# Nanobody mutations against a Synechococcus anti-sigma factor antagonist

Target, the anti-sigma factor antagonist of Synechococcus sp. PCC 7502: MITKCLELLQLSKKVVIFKPNGRLDAESYAQIRTEAMAIANTNPDILVVDLENIAFVDSRGLGLLITLLKLMRSREGQLVLCSVRQEVQALLELTNTDRLFEISEHYPSNLN

Starting nanobody (VHH): EVQLVESGGGLVQAGGSLRLSCVASGITLEDNYIAWYRQPPGNERDWVATIFDDSIHYADSVKGRFTVSRDNAKNTLYLQMNSLEPEDTATYYCWDIEDDIWGQGTLVTVSS

Co-folded model of the target and the binder:
């Protein structure tokens, strides 16, 4: 039964990755929110938002990230941002919201 | 519908004090991330302070002079401004980061 113990350890955290494309702004907000909420509603332990393909985030897009953070926290889960470009990092710092987010260079299968 | 209404601005002499209010409807301030910003005449908006969850953070230019507090029963956020300087002259706004909603602002003028 060693194999079953390893399977349980591998399933101790449910990690789901959301990788949007294009812009995270007022124009794309509704579409991106719909996609993000569908993924969040699968109740992952860790939701990774991979921003590699996001060239621009404005204040409305930041608001969506805050919504996802609050949702994950309410479920005692975790939100992690990955692949945060310098321009997006600068927005987080300018708005003083960088302290709210866990930012990682790698998918969080290793975060435990 | 989320609404934020600032009040308490006015004309005050240097060295004086004012208390600004931000009254919220459509959200519960205790559960939300709210920031104070100010816009000096002819300039861009500058961050002043943010309250979120368990902490309050201040811009260096106001640290020690400005204090944020919250009255949950009135769903109201306060900005107590002491030792006011002419450089504090600005329109003051509160911002609901998650919903990307700004108040209409309240003007503070500090005369020398």
């Amino acid at each position: 039964m060693i194999t079953k113990c390893l399977e349980l350890l591998q399933l101790s955290k449910k990690v789901v990755i959301f990788k949007p494309n294009g812009r995270l702004d007022a124009e794309s907000y509704a579409q991106i929110r719909t996609e993000a909420m569908a993924i969040a509603n699968t109740n992952p332990d860790i939701l990774v938002v991979d921003l590699e393909n996001i060239a621009f985030v404005d204040s409305r897009g930041l608001g969506l990230l805050i919504t996802l953070l609050k949702l994950m926290r309410s479920r005692e889960g975790q939100l992690v941002l990955c692949s945060v470009r310098q321009e997006v990092q600068a927005l987080l710092e300018l708005t003083n919201t960088d302290r709210l987010f866990e930012i990682s260079e790698h998918y969080p299968s290793n975060l435990n | 519908e989320v609404q934020l209404v600032e009040s308490g601005g006015g004309l005050v002499q240097a060295g004086g004090s004012l208390r600004l209010s931000c009254v919220a409807s459509g959200i519960t301030l205790e559960d939300n991330y709210i920031a104070w910003y100010r816009q000096p005449p002819g300039n861009e908006r500058d961050w002043v302070a943010t309250i979120f969850d368990d902490s309050i953070h201040y811009a260096d230019s106001v640290k020690g002079r400005f204090t944020v507090s919250r009255d949950n029963a009135k769903n109201t956020l306060y900005l107590q401004m002491n030792s006011l300087e002419p450089e504090d002259t600005a329109t003051y706004y509160c911002w609901d980061i998650e919903d990307d909603i700004w108040g209409q602002g309240t003007l503070v003028t500090v005369s020398s």

The site was mostly helical. One side ran from target Ser59 to Arg73, mixing hydrophobic Ile66 and Leu69 with basic Arg60, Lys70 and Arg73. The other ran from target Leu94 to Leu100. Numbering is sequential along each chain and follows no antibody scheme. All structures and outcomes were computed, with no experiments behind them.

## The central patch and its CDR1 edge

Round 1 tested Ile97Leu, and the predicted effect was negligible. Leucine stayed against target Ile66 but traded target Thr97 for Leu62. Binder Tyr33 and Tyr37 gained hydrogen bonds to the target backbone while binder Glu98 lost one to target Thr67, so the changes may have cancelled. The starting design remained the parent sequence, the best so far and the basis for the next round.

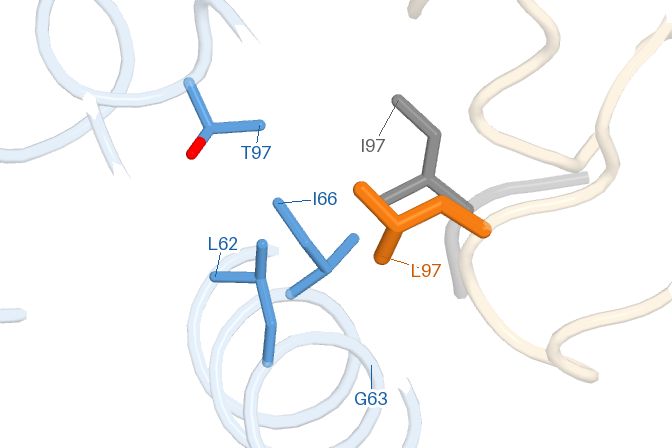
Ile97Leu, with the old side chain gray, the new one orange, and target Leu62, Gly63, Ile66 and Thr97 blue. The close-ups each come from a single predicted structure, whose polar contacts are dashed; the text counts only contacts that most of the models share.

In round 2, Asn32Ala raised predicted binding sharply. The CDR1 asparagine had hydrogen-bonded to target Lys70, which alanine only grazed. The contacts did not explain the gain, though a small side chain may have let the loop settle more easily. This variant became the parent sequence.

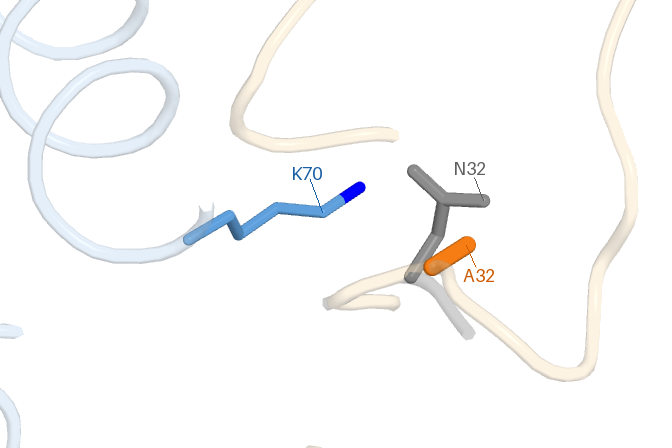
Asn32Ala beside target Lys70.

For Trp95Phe in round 3, modelled binding weakened. The CDR3 tryptophan had rested on target Thr95, whereas the smaller ring found no lasting partner, and binder Ile97 lost touch with target Leu62. An aromatic ring alone was apparently not enough.

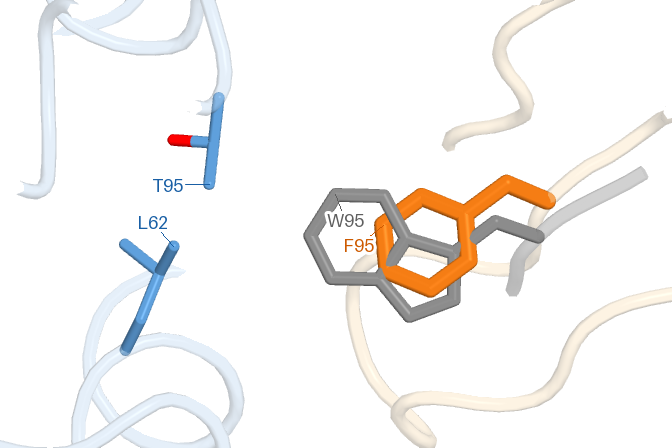
Trp95Phe with target Leu62 and Thr95.

## The CDR2 and CDR3 contact surfaces

Asp53Glu+His57Phe+Ile97Leu+Asp99Asn, in round 4, left the nanobody a weaker predicted binder. Binder Glu53 kept the salt bridge to target Arg73, and binder Phe57 reached target Leu100 as well as Arg99. However, hydrogen bonds were lost from binder Tyr33 to target Arg73 and from binder Tyr37 to the backbone of target Thr95. No single mutation could be blamed.

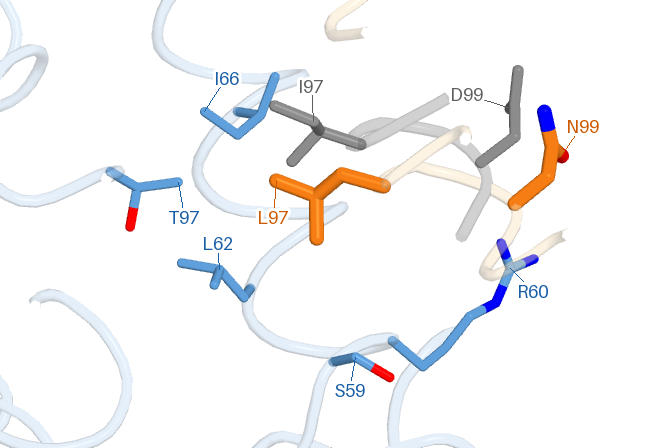
Ile97Leu+Asp99Asn with target Ser59, Arg60, Leu62, Ile66 and Thr97.

Round 5 tested Phe52Leu+Ile97Leu+Asp99Val+Asp100Pro, which was predicted to be detrimental. Binder Leu52 still met target Leu100, but binder Leu97 held only target Ile66. Proline lay against target Ser59 without the aspartate's hydrogen bond, one plausible cost among several.

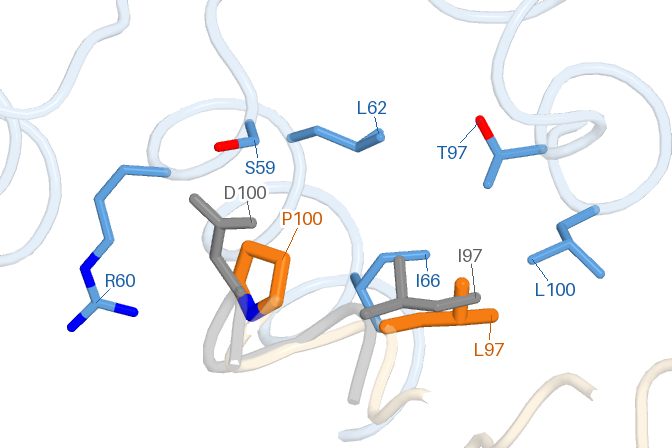
Ile97Leu+Asp100Pro with target Ser59, Arg60, Leu62, Ile66, Thr97 and Leu100.

In round 6, Tyr33Arg+Ile97Val+Glu98Phe+Asp100Leu lowered predicted binding steeply, and the nanobody could not be placed reliably. Binder Tyr33 and Glu98 had both lain against target Ile66 and Lys70, with the glutamate forming a salt bridge to that lysine. Removing two acids while adding an arginine probably suited this basic surface poorly.

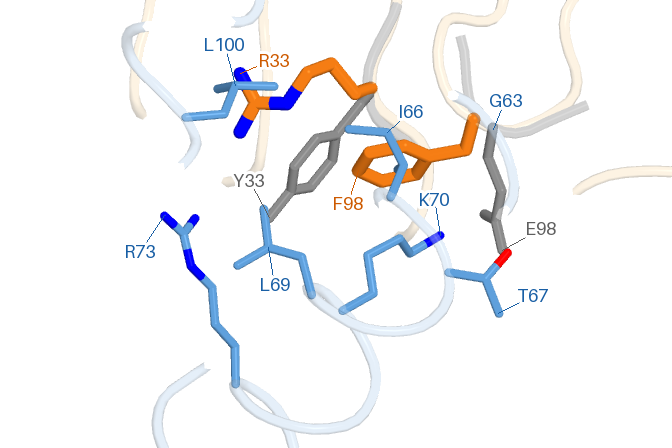
Tyr33Arg+Glu98Phe laid onto the parent's pose, near target Ile66, Thr67, Lys70 and Arg73.

For Trp95Val in round 7, computed binding strength fell a long way. The tryptophan had met target Thr95, but valine yielded no dependable complex. Alongside the milder loss with phenylalanine, this suggested that the position needed a large side chain.

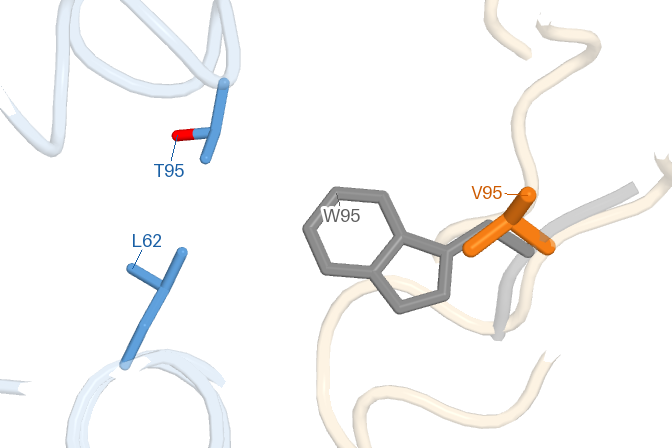
Trp95Val laid onto the parent's pose, with target Leu62 and Thr95.

Asp53Phe, in round 8, made for a weaker binder in the prediction. The ring leaned on target Lys70, but the salt bridge to target Arg73 disappeared, as did the hydrogen bonds from binder Tyr33 and Tyr37. Nonpolar contact seemed a poor substitute for the charge pair.

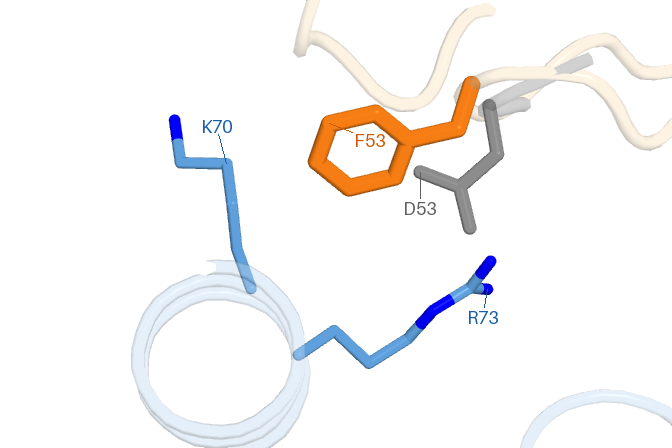
Asp53Phe with target Lys70 and Arg73.

## The edge at target Ser59 and Arg60

Round 9 tested Asp100Leu, and the predicted effect was severely detrimental. The CDR3 aspartate had hydrogen-bonded to target Ser59, which a leucine side chain cannot do. The variant's placement was too uncertain to read new contacts.

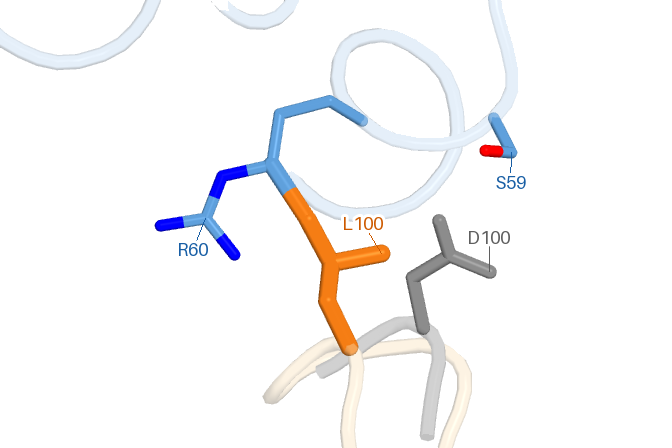
Asp100Leu with target Ser59 and Arg60.

In round 10, Asp100His greatly lowered modelled binding. Histidine kept a hydrogen bond to target Ser59 and lay against Arg60, so that bond alone was insufficient. Binder Ile97 came away from target Ile66 and Thr97, and binder Glu98 lost its backbone hydrogen bond to target Arg60, suggesting that the ring had shifted CDR3.

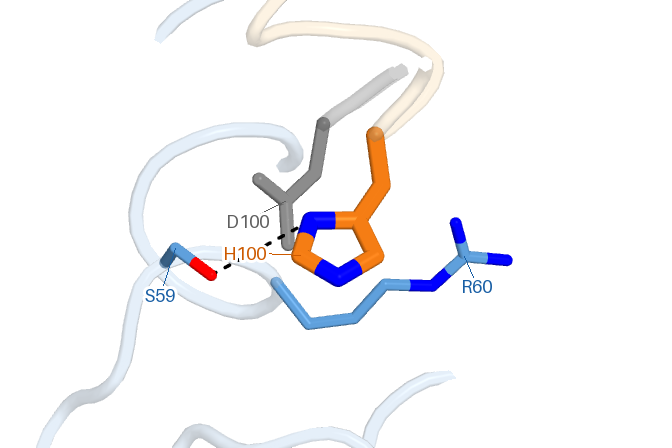
Asp100His beside target Ser59 and Arg60.

For Asp100Tyr in round 11, expected binding shrank drastically, and no trustworthy arrangement emerged. Like leucine and histidine, tyrosine is bulkier than aspartate and lacks its negative charge. That charge may have mattered near target Arg60, although no salt bridge was modelled there.

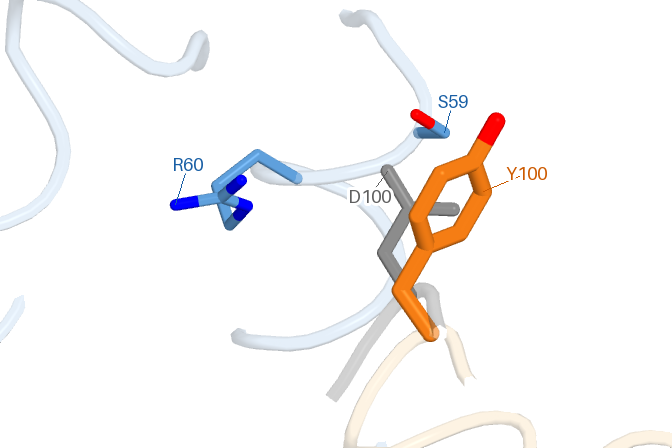
Asp100Tyr near target Ser59 and Arg60.

## The loops along the Ser59 to Arg73 stretch

Phe52Gly+Asp53Glu+Ile97Leu+Asp99Asn, in round 12, left the nanobody a stronger predicted binder and became the parent sequence. Glycine gave up the ring's contact with target Leu100, which binder Thr50 now met. Binder Glu53 kept the bridge to target Arg73, Leu97 rested on target Ile66, and Asn99 only brushed target Arg60. Binder Asp31 gained a salt bridge to target Lys70, while binder Tyr33 reached target Leu69 and lost its bond to Arg73.

Round 4 had shared three of these mutations, so the difference lay in adding Phe52Gly, keeping binder His57, or both.

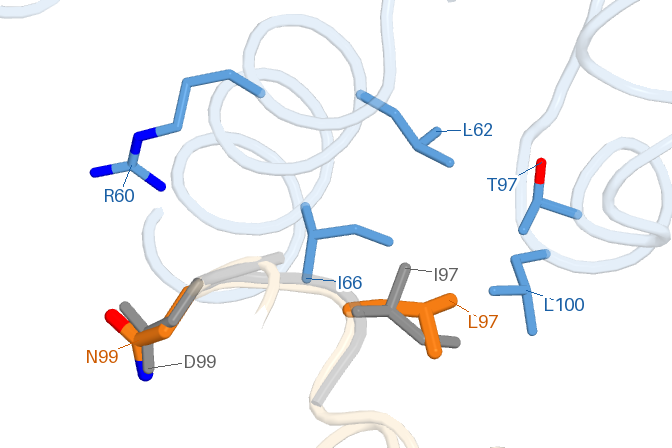
Ile97Leu+Asp99Asn with target Arg60, Leu62, Ile66, Thr97 and Leu100.

Round 13 tested Ala32Ser+Glu53Asp+His57Ser+Leu97Ala, which was computed to be highly detrimental. Binder Ser57 and Ala97 scarcely reached target Arg99 and Ile66, where the larger side chains had rested. Binder Asp31 and Asp54 also lost their salt bridges. Thinner packing was a likely contributor, though no mutation was isolated.

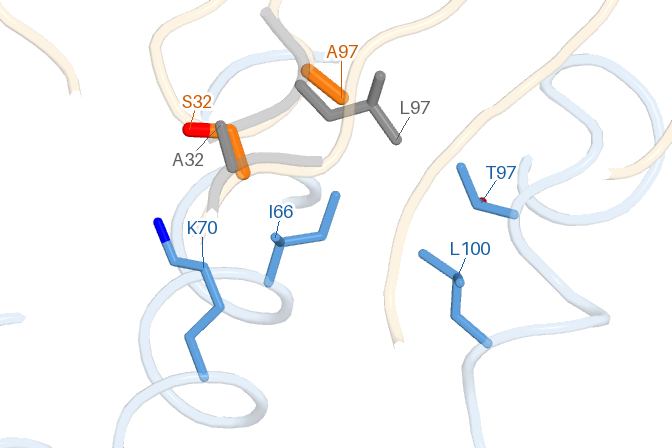
Ala32Ser+Leu97Ala with target Ile66, Lys70, Thr97 and Leu100.

In round 14, Asp100Leu on the new parent sequence cut predicted binding heavily. Leucine touched target Ser59 and Arg60 but made no hydrogen bond. Binder Leu97 left target Ile66, and binder Tyr37 lost its bond to the target backbone. As with histidine, the disturbance appeared to spread beyond the mutated position.

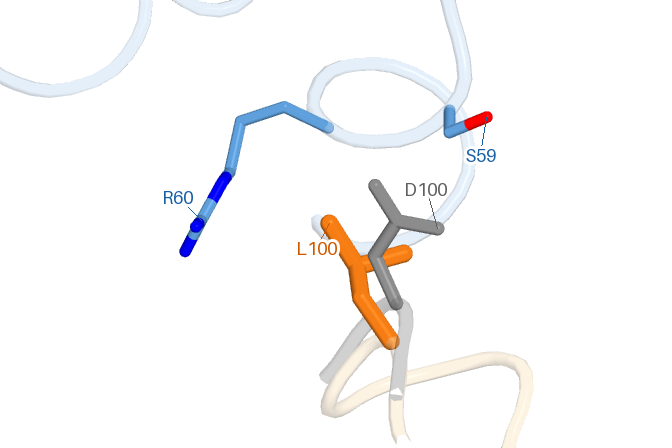
Asp100Leu beside target Ser59 and Arg60.

For Glu53Asp in round 15, modelled binding strength held about steady, and the parent sequence was kept. The shorter acid still formed the salt bridge to target Arg73 and also nestled against it. Charge seemed to matter more than length, making this mutation an unlikely sole cause of the loss in round 13.

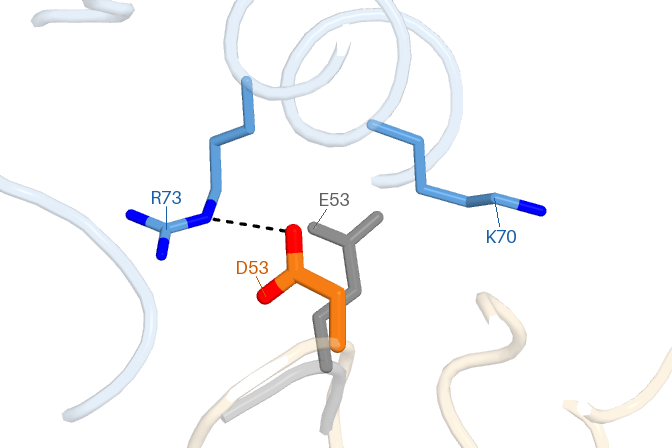
Glu53Asp with target Lys70 and Arg73.

Ser55Asp, in round 16, gave a binder predicted to be about equally good, and it was not carried forward. The CDR2 serine had skimmed target Leu100, whereas aspartate sat against it and formed a salt bridge to target Arg73. Binder Glu53 and Asp54 lost their own bridges to that arginine, so the extra acid apparently just replaced its neighbours.

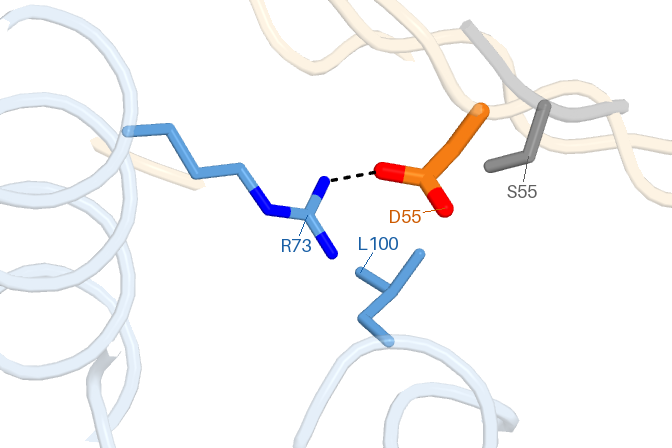
Ser55Asp with target Arg73 and Leu100.

## CDR1 and the surface around target Lys70

Round 17 tested Asp31Thr+Tyr33Trp+Thr50Ile+Leu97Phe, and the prediction was strongly unfavorable, with no credible bound arrangement. The mutations removed an acid paired with target Lys70 and enlarged side chains that had fitted against target Ile66 and Leu100. Crowding or lost charge could have been responsible.

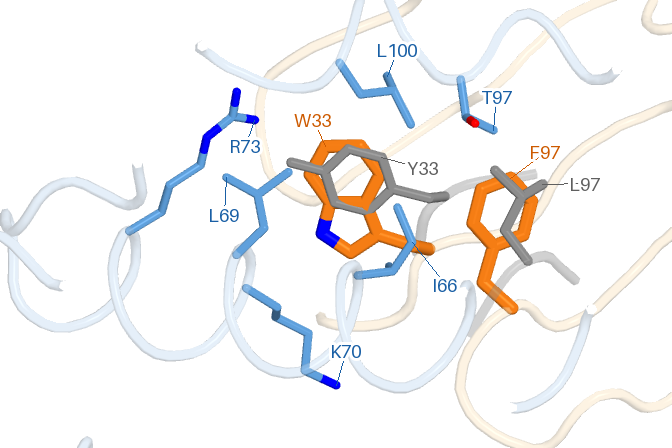
Tyr33Trp+Leu97Phe with target Ile66, Leu69, Lys70, Arg73, Thr97 and Leu100.

In round 18, Asp31Trp+Ala32Thr+Glu53Asp+Asp100Gly lowered computed binding sharply. Binder Trp31 offered target Lys70 a backbone hydrogen bond in place of the salt bridge, and binder Gly100 let go of target Ser59. Binder Glu98 also lost its backbone bond to target Arg60. This fitted the earlier sensitivity of binder position 100, although the CDR1 mutations may have contributed.

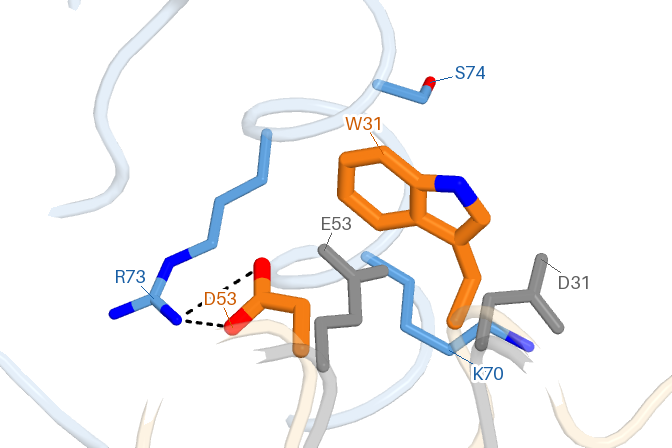
Asp31Trp+Glu53Asp with target Lys70, Arg73 and Ser74.

For Tyr33Arg in round 19, predicted binding strength dropped steeply, and the complex could not be modelled with confidence. The tyrosine had spanned target Ile66, Leu69, Lys70 and Leu100. Arginine probably covered that largely nonpolar patch poorly while bringing positive charge close to target Lys70 and Arg73.

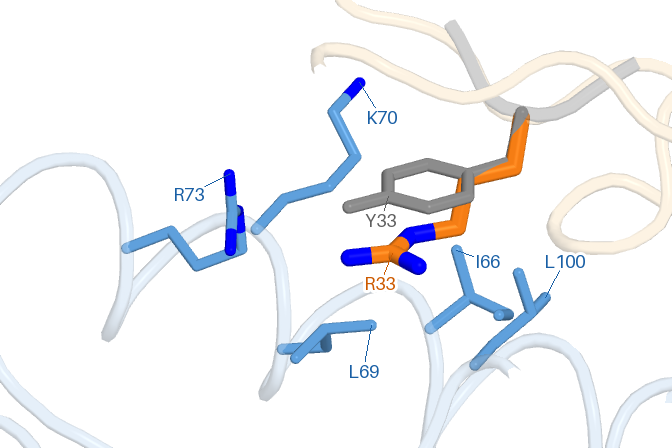
Tyr33Arg laid onto the parent's pose, with target Ile66, Leu69, Lys70, Arg73 and Leu100.

## The whole interface

The best design came from round 12 and carried Asn32Ala+Phe52Gly+Asp53Glu+Ile97Leu+Asp99Asn. It was predicted to bind far better than the start, with a confidently modelled interface.

Final sequence: EVQLVESGGGLVQAGGSLRLSCVASGITLEDAYIAWYRQPPGNERDWVATIGEDSIHYADSVKGRFTVSRDNAKNTLYLQMNSLEPEDTATYYCWDLENDIWGQGTLVTVSS

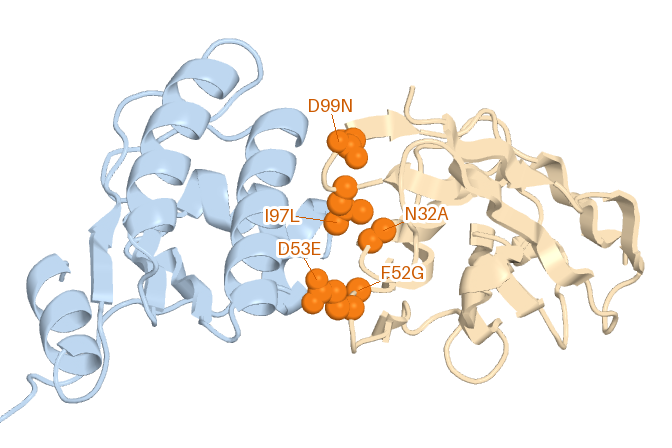
The final complex, with the target pale blue, the binder pale orange and the side chains that differ from the start as orange spheres.

At the centre, the predictions favored binder Tyr33 across the target's hydrophobic patch, a full-sized Trp95 on target Thr95, and leucine or isoleucine at binder position 97 against target Ile66. Alanine was much preferred to asparagine at binder position 32, while Gly52 was supported only in combination. Binder Tyr37, Trp47, Thr50 and His57 covered the stretch from target Thr95 to Leu100.

Around the rim, the predictions favored acids, most clearly binder Asp100 at target Ser59 and either aspartate or glutamate at binder position 53 for target Arg73. Binder Asp31 and Glu98 paired with target Lys70, though neither was mutated alone, and a further acid at binder position 55 added no clear benefit. The binder changes to avoid, by these predictions, were arginine at 33, a smaller side chain at 95, phenylalanine at 53, and replacing the aspartate at 100.